# Side-chain changes in a nanobody against a bacterial plasmid stabilization protein

The starting design is a 120-residue nanobody that lays its CDR3 loop along a strand of its target, a bacterial plasmid stabilization system protein. All structures and binding outcomes here are computed predictions, with no measured affinities behind them.

Target sequence: MPEAVEDTGRLINFLQEKNPEAAVRAAQALQKGTNTLSTFPELGHSMNDGTERREFFIPFGAGSYVLRYIISEQTLVIVRVWHSRENRK

Starting nanobody: QVQLQESGGGLVQAGGSLRLSCAASGSTSDIIFRGWYRQAPGKQRELVAHSDNDEFIAYADSVKGRFTISRDNAKNTVYLQMNSLKPEDTAVYYCNALQRIGPFVYKFYWGQGTQVTVSS

Here is the predicted structure of the unmutated complex.
Amino acid sequence: MPEAVEDTGRLINFLQEKNPEAAVRAAQALQKGTNTLSTFPELGHSMNDGTERREFFIPFGAGSYVLRYIISEQTLVIVRVWHSRENRK
Amino acid sequence: QVQLQESGGGLVQAGGSLRLSCAASGSTSDIIFRGWYRQAPGKQRELVAHSDNDEFIAYADSVKGRFTISRDNAKNTVYLQMNSLKPEDTAVYYCNALQRIGPFVYKFYWGQGTQVTVSS
Repeated sequence: MPEAVEDTGRLINFLQEKNPEAAVRAAQALQKGTNTLSTFPELGHSMNDGTERREFFIPFGAGSYVLRYIISEQTLVIVRVWHSRENRK
Repeated sequence: QVQLQESGGGLVQAGGSLRLSCAASGSTSDIIFRGWYRQAPGKQRELVAHSDNDEFIAYADSVKGRFTISRDNAKNTVYLQMNSLKPEDTAVYYCNALQRIGPFVYKFYWGQGTQVTVSS
């Protein structure tokens, strides 16, 4: 989804300005975690908010990246990417 | 669209062997075979063998040592070699695959299934 692409760019650019080496590791962690989720979509958990949204956590540093996704009509869509310390909407 | 077609099922006596095939056709770019599942009458569908681009292969305990998953990427085909078959292996066997169709967008596919019947 466009929002998830923009989220990823924002998160990586934030690190790029502070620690370019960490930005590379973050991009690699996100790619690996995305591949894992696409292969095993059941690894995430329901948000338990009455919606079909689910979240999958990718450990990174002292926190995690969060892949927010849905599964609908045999399609998995990652709709947002957050860092665990962000105020998620 | 991608279509998955299983074949190679049939009737076999206990102790026999079968080789199942699952062929992907259509717009098959970026397709990743996930595994084989089976469903016996009155039971839930269960995982038989799982493959993750040949980096990870896992089998259900009930089939370890008897079943082997393999792949021919040039033909977009995956196989399940089933040896030492038992009546409890009787089921409809399904293959499952994943396709990346955009950034952060993945589509799952199931075949229509092939019947395996193992007689005593």

Residues are numbered sequentially along each chain, without an antibody numbering scheme. In CDR3, Phe104, Tyr106 and Phe108 form backbone hydrogen bonds with the target's Ile78, Leu76 and Gln74 respectively, much as neighbouring strands pair in a sheet. Their rings reach toward the target's helices, while the nanobody's Val105 rests on target Val77 and its Pro103 bonds to the backbone of target Met1.

Outside CDR3, the nanobody's Arg34 hydrogen-bonds to the backbone of target Thr39. Its Asp52 touches that same threonine, and its His50 lies against target Phe40.

Mutant 1. Together, p.His50Phe, p.Asp52His and p.Tyr106Arg are a large predicted loss for binding. The two CDR2 changes alter the residues facing target Phe40 and Thr39, and the third replaces a ring lying on target Thr34, Ser38 and Leu76 with a flexible, charged chain. No reliable bound structure emerges, and the blame cannot be divided among the three.

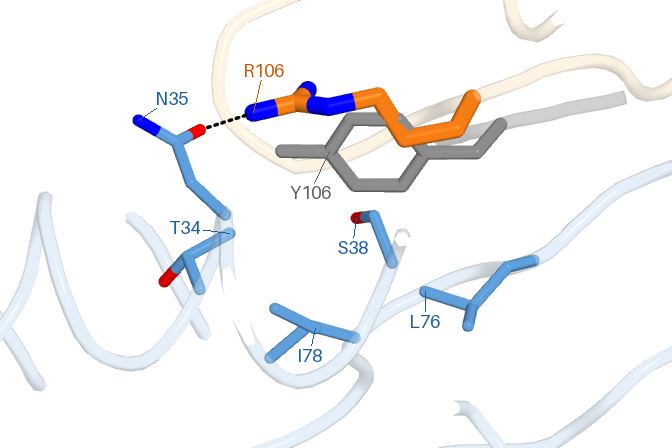
Close-up of p.Tyr106Arg near target Thr34, Ser38 and Leu76, with the old side chain in gray, the new one in orange and target residues in blue. These views use one predicted model apiece and draw its polar contacts as dashes; the description keeps to bonds found in a majority of the models.

Mutant 2. The outcome of p.Phe104Tyr is a predicted gain in binding. The ring keeps its hydrophobic neighbours on the target, Ala4, Val5 and Ile78, and trades contact with Thr34 for Val81. Tyrosine also makes a new hydrogen bond to target Thr8, and the nanobody's Pro103 settles against target Val5. A hydroxyl finding a polar partner at the edge of a greasy patch plausibly explains the gain. This becomes the best design so far.

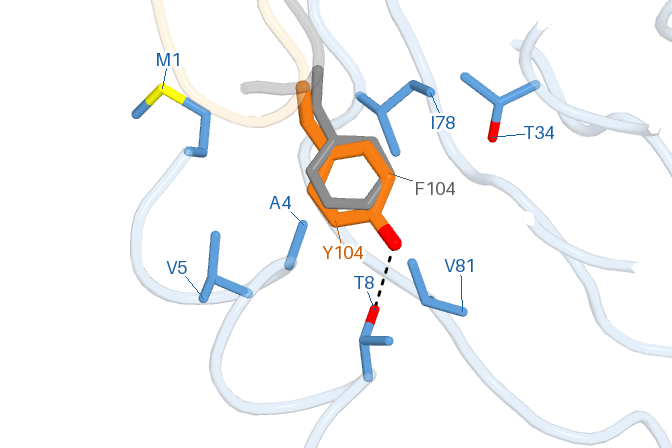
Close-up of p.Phe104Tyr with target Ala4, Val5, Thr8, Ile78 and Val81.

Mutant 3. With p.Tyr106Gly in place, predicted binding is far weaker than for the best design so far, and the model cannot place the nanobody with confidence. Glycine removes the ring that covers target Thr34 and Leu76. It probably also loosens the backbone just where it pairs with that leucine.

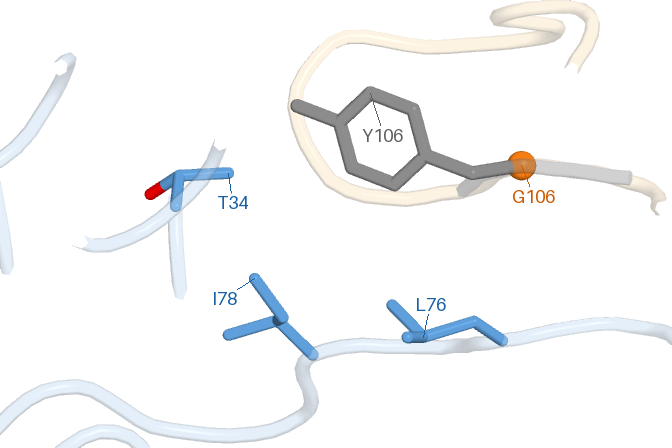
Close-up of p.Tyr106Gly with target Thr34, Leu76 and Ile78.

Mutant 4. In the p.Pro103Ala mutant, binding is expected to be about as strong as in the best design so far. Alanine gives up the contact with target Val5 but preserves the backbone hydrogen bond to target Met1, so the proline ring seems to contribute little here. With nothing gained, proline stays.

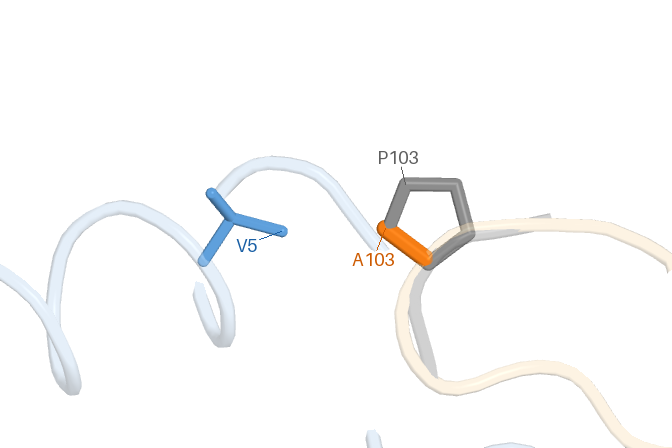
Close-up of p.Pro103Ala beside target Val5.

Mutant 5. For the mutant combining p.Arg34Met and p.Tyr106Phe, predicted affinity declines sharply. Methionine cannot reproduce the arginine's hydrogen bond to the backbone of target Thr39, and phenylalanine strips the hydroxyl from the ring beside target Thr34 and Leu76. Either loss of polarity could matter, but there is no dependable model of the complex to tell them apart.

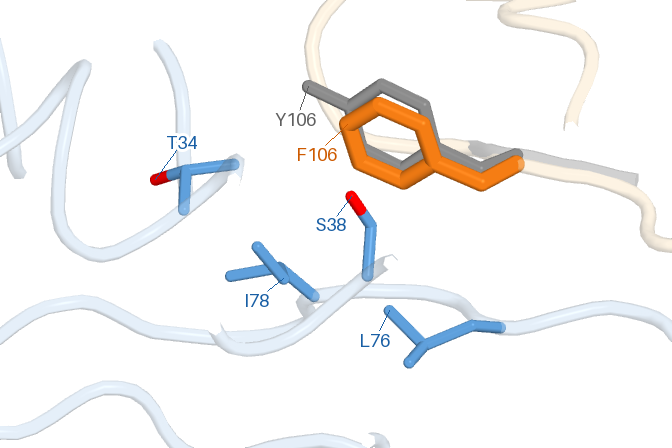
Close-up of p.Tyr106Phe with target Thr34, Ser38 and Leu76.

Mutant 6. The change p.Phe108Leu is a predicted loss for binding. Phenylalanine spans the target's Ser38, Pro41, Gln74 and Leu76, whereas leucine touches only Gln74 and keeps the backbone bond to it. The shorter side chain apparently cannot bridge from the target's strand to its helix.

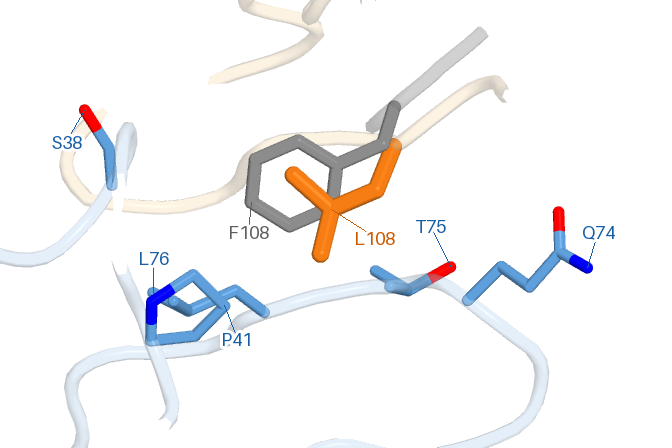
Close-up of p.Phe108Leu with target Ser38, Pro41, Gln74 and Leu76.

Mutant 7. The outcome of p.Tyr104Phe, p.Lys107Arg and p.Phe108Gln together is a large loss of predicted binding, with no trustworthy placement on the target. The first change removes the hydroxyl that bonds to target Thr8, the second keeps a positive charge near target Gln74 and Thr75, and the third takes away the ring beside target Pro41. Since the starting design docks with Phe104, suspicion falls more on the other two.

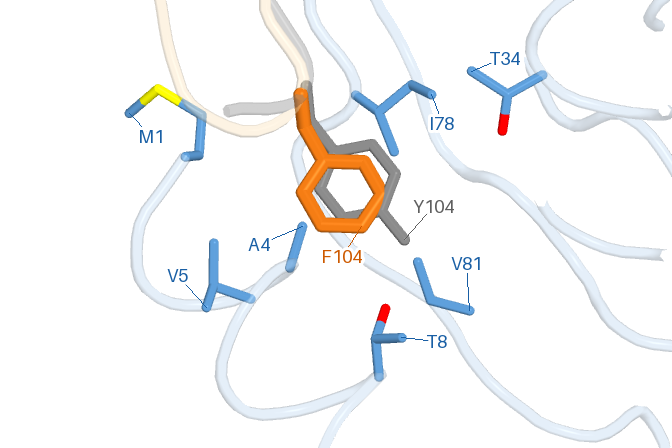
Close-up of p.Tyr104Phe with target Ala4, Val5, Thr8 and Ile78.

Mutant 8. With p.Tyr104Val in place, modelled binding is much weaker than for the best design so far, and the docking becomes uncertain. Valine is hydrophobic, but probably too short to fill the space among target Ala4, Val5, Ile78 and Val81. It also cannot offer the hydrogen bond to target Thr8.

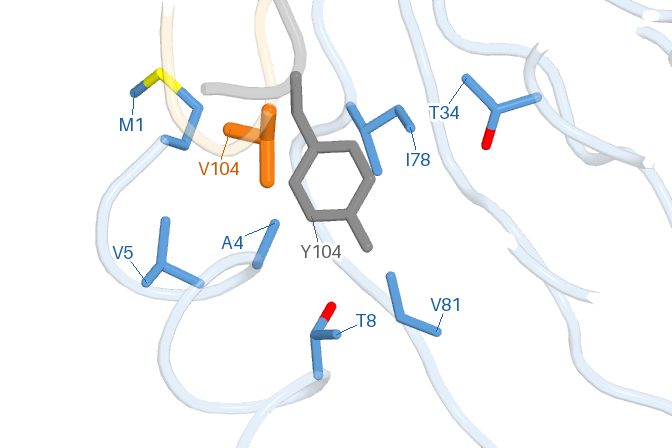
Close-up of p.Tyr104Val with target Ala4, Val5, Thr8, Ile78 and Val81.

Mutant 9. In the mutant carrying p.Leu98Val, p.Ile101Leu and p.Tyr106His, binding is predicted to be stronger than in the best design so far. Within CDR3, Val98 touches target Ser38 as leucine did, and position 101 has no lasting contact before or after. His106 keeps its hold on target Leu76 but leans on Ser38 in place of Thr34, a polar neighbour that may suit its smaller, polar ring.

Elsewhere, the nanobody's Arg100 now lies along target Asn35 and bonds to its backbone, His50 gains contact with target Phe40, and Pro103 lets go of target Met1 and Val5. No single change can claim the credit, and all three are carried forward.

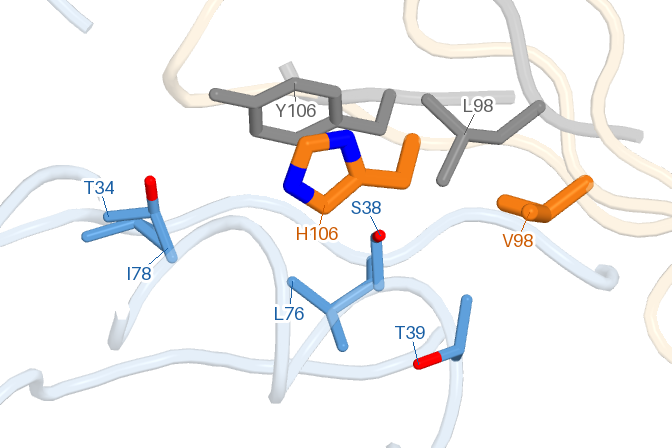
Close-up of p.Tyr106His and p.Leu98Val with target Thr34, Ser38, Thr39 and Leu76.

Mutant 10. With p.Asp52Tyr, p.Tyr104Leu and p.Phe108Ile combined, computed affinity falls steeply, and no convincing complex forms. A bulky ring replaces the small aspartate beside target Thr39, while the rings facing target Ile78 and Pro41 both become branched aliphatic chains. Earlier aliphatic replacements at 104 and 108 also fared poorly, though this mutant isolates neither.

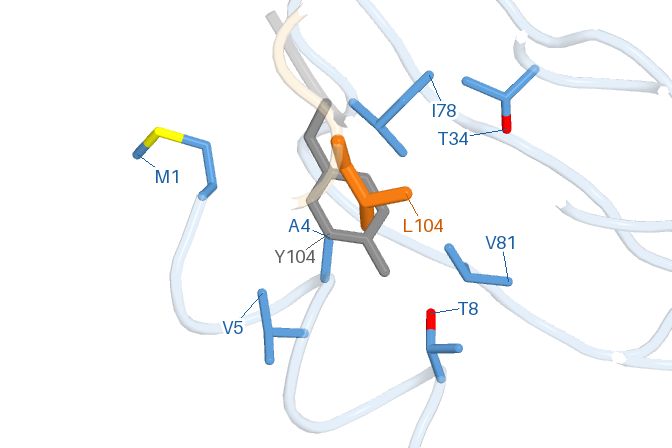
Close-up of p.Tyr104Leu with target Ala4, Val5, Thr8 and Ile78.

Mutant 11. The change p.Arg100Ile is a loss for predicted binding. Arginine hydrogen-bonds to target Ser38 and the backbone of Asn35, while isoleucine makes no lasting contact, and the nanobody shifts. Its Arg34 switches from target Thr39 to Ser38, its Tyr37 replaces His50 against target Phe40, and its His106 loses side-chain contact with target Leu76. The long polar chain seems to steady this arrangement against the helix.

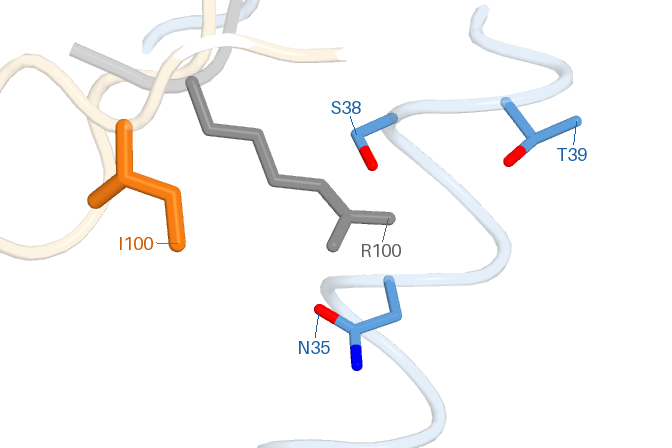
Close-up of p.Arg100Ile with target Asn35, Ser38 and Thr39.

Mutant 12. The outcome of p.Lys107Thr is a severe predicted loss of binding, leaving the nanobody without a well-defined position. The lysine only brushes target Gln74 and Thr75, so its contacts do not explain the result. An effect on the loop's shape or charge is possible.

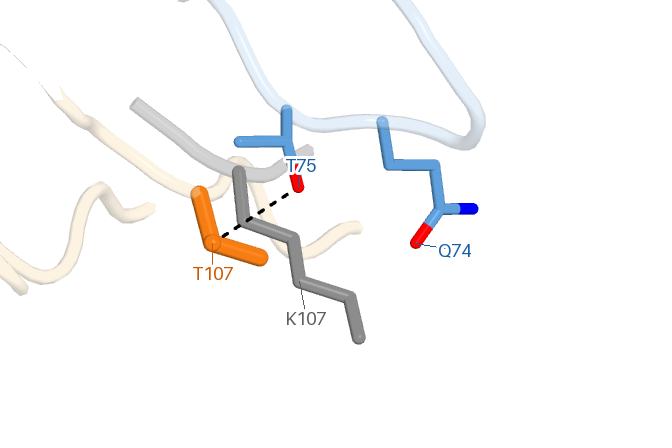
Close-up of p.Lys107Thr beside target Gln74 and Thr75.

Mutant 13. With p.Phe108His in place, binding is expected to be far weaker than for the best design so far, and no credible docking is found. Histidine is smaller and more polar than the ring that covers target Pro41 and Leu76. It may lose that hydrophobic contact without reaching far enough to make useful hydrogen bonds instead.

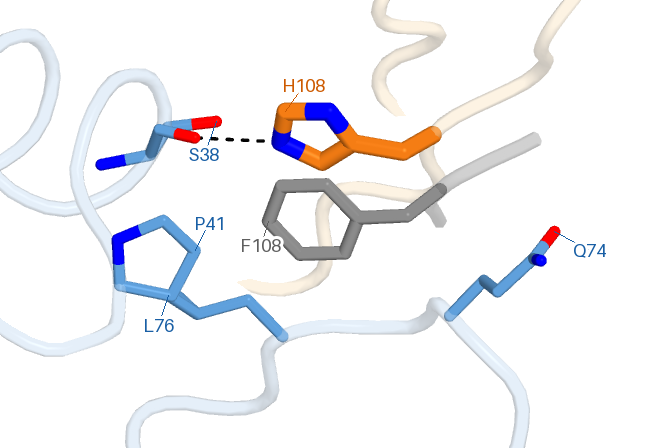
Close-up of p.Phe108His with target Ser38, Pro41, Gln74 and Leu76.

Mutant 14. In the mutant pairing p.Arg100Glu with p.Tyr104His, predicted binding is much weaker than in the best design so far. Glutamate reverses the charge beside target Asn35 and Ser38 and cannot donate hydrogen bonds as arginine does. Histidine brings a polar ring to the hydrophobic patch at target Ala4, Val5 and Ile78. Either could hurt, and the modelled complex is too uncertain to say which does.

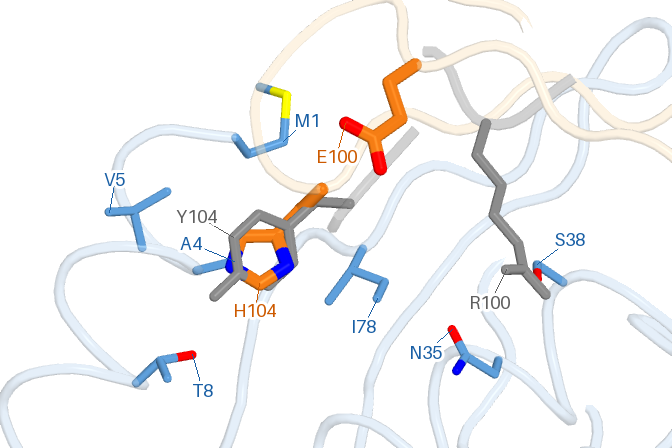
Close-up of p.Tyr104His and p.Arg100Glu with target Val5, Thr8, Asn35, Ser38 and Ile78.

Mutant 15. For the mutant with p.Pro103Gly and p.Phe108Tyr, modelled affinity declines heavily. Where proline only grazes target Thr34 and Ile78, glycine restores the backbone bond to target Met1. Tyr108 adds a hydrogen bond to the backbone of target Ser38 but loses touch with Pro41. These contacts hardly account for so large a drop, though a more flexible loop might contribute.

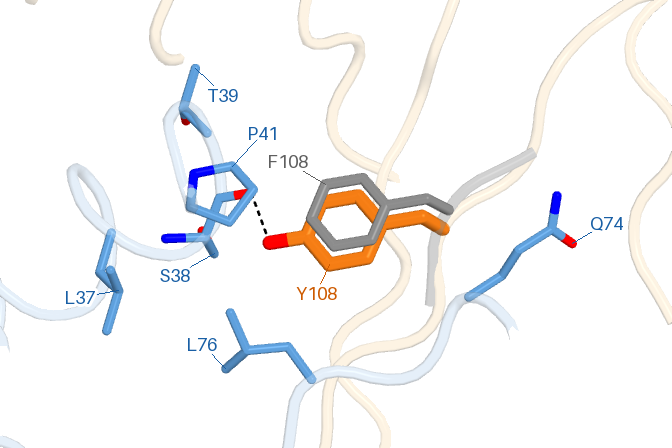
Close-up of p.Phe108Tyr with target Ser38, Pro41, Gln74 and Leu76.

Mutant 16. The change p.His50Trp is a major predicted loss for binding. In CDR2, histidine sits against target Thr39 and Phe40, and tryptophan's double ring may be too bulky for that space. Crowding remains a guess, since the mutant yields no reliable bound structure.

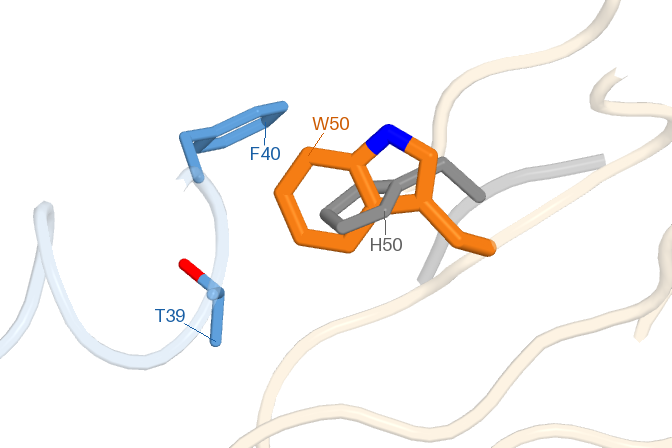
Close-up of p.His50Trp near target Thr39 and Phe40, with the mutant laid onto the earlier design's pose.

Mutant 17. The outcome of p.Tyr104Val with p.Lys107Asn is a large loss of computed binding, again without a settled position on the target. Valine removes the ring from target Ala4, Val5 and Ile78, which was damaging by itself in mutant 8. That leaves little to learn about asparagine beside target Gln74 and Thr75.

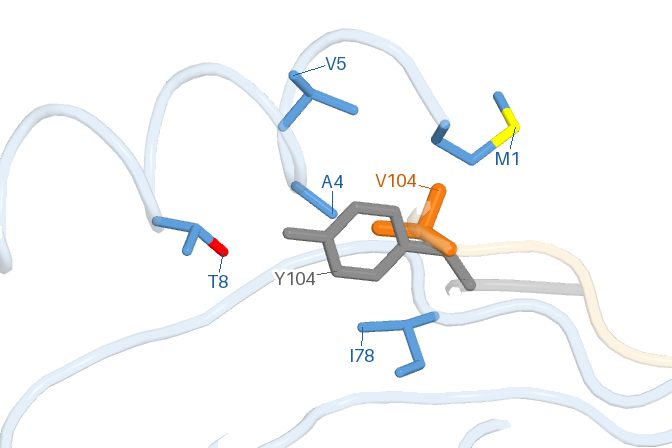
Close-up of p.Tyr104Val with target Ala4, Val5, Thr8 and Ile78.

Mutant 18. With p.Tyr104Phe and p.Phe108Arg in place, predicted binding is stronger than for the best design so far. Phe104 gives up the hydrogen bond to target Thr8 but stays on Ala4, Val5 and Ile78. Arg108 keeps the backbone bond to target Gln74 and exchanges the ring's surface contacts for hydrogen bonds to the backbone of target Ser38 and Thr39. Arginine's length and donor groups plausibly suit the exposed carbonyls near the end of this helix, although the two changes are not tested separately here.

The surrounding contacts rearrange too. The nanobody's Ile32, Phe33 and Leu47 meet target Asn35, Thr39 and Phe40 respectively, while its Arg34 and His50 release Thr39 and Phe40. Both changes are carried forward.

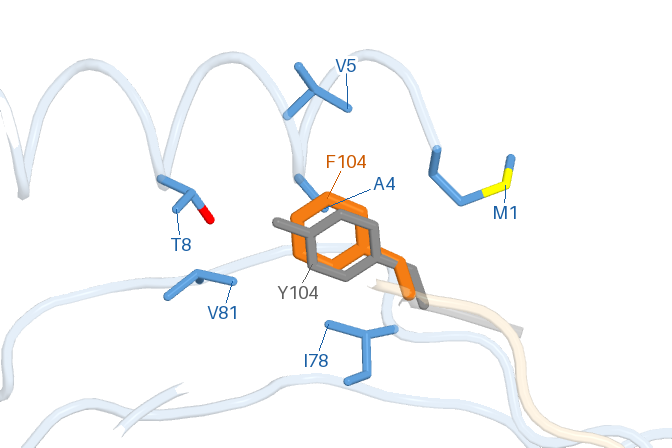
Close-up of p.Tyr104Phe with target Ala4, Val5, Thr8 and Ile78.

Mutant 19. In the p.His106Asn mutant, binding is predicted to be far weaker than in the best design so far. Histidine now hydrogen-bonds to target Asn35 and Ser38. Asparagine keeps the bond to Ser38 and the backbone pairing with target Leu76, but misses Asn35. The nanobody's Phe33 moves from target Thr39 to Asn35, and its Ile32 and Leu47 lose their contacts, suggesting that the ring helps position the wider interface.

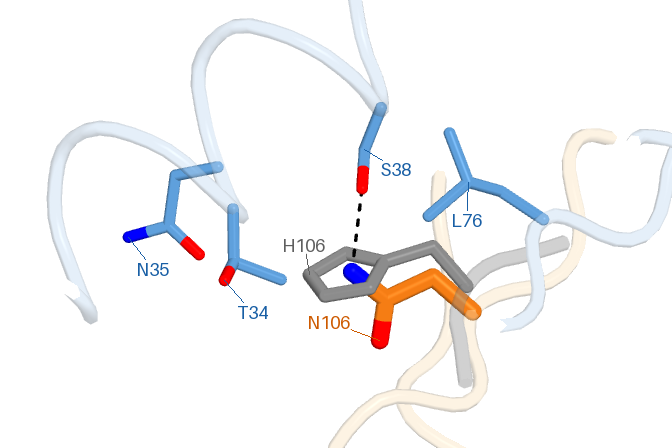
Close-up of p.His106Asn with target Thr34, Asn35, Ser38 and Leu76.

The best design overall is mutant 18, which differs from the start by p.Leu98Val, p.Ile101Leu, p.Tyr106His and p.Phe108Arg, with position 104 back at phenylalanine. Its predicted binding is far better than the starting design's, and confidence in its modelled interface is moderate.

Final nanobody: QVQLQESGGGLVQAGGSLRLSCAASGSTSDIIFRGWYRQAPGKQRELVAHSDNDEFIAYADSVKGRFTISRDNAKNTVYLQMNSLKPEDTAVYYCNAVQRLGPFVHKRYWGQGTQVTVSS

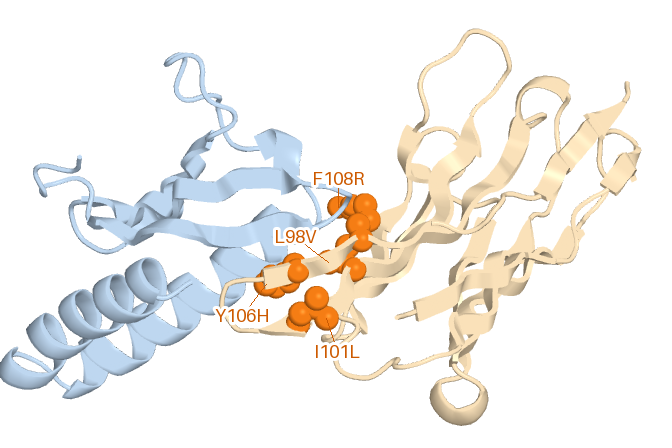
The whole final complex, with the target in pale blue, the nanobody in pale orange and the side chains that differ from the start as orange spheres.

Against this target, the predictions favor a CDR3 whose backbone pairs with target Gln74, Leu76 and Ile78, with nanobody positions 108, 106 and 104 carrying the interface. At 104 they favor a large aromatic side chain, phenylalanine or tyrosine, for the patch around target Ala4, Val5 and Ile78. At 106 they favor a ring with a polar group, such as the histidine that reaches target Asn35 and Ser38. At 108 they favor a side chain that spans to the helix, either phenylalanine covering target Pro41 or, as in the best design, arginine bonding to the backbone of target Ser38 and Thr39.

The predictions also support keeping the nanobody's Arg100 and Lys107, although the lysine's role is unexplained. They argue against valine at 104, glycine or asparagine at 106, leucine or histidine at 108, and tryptophan at 50.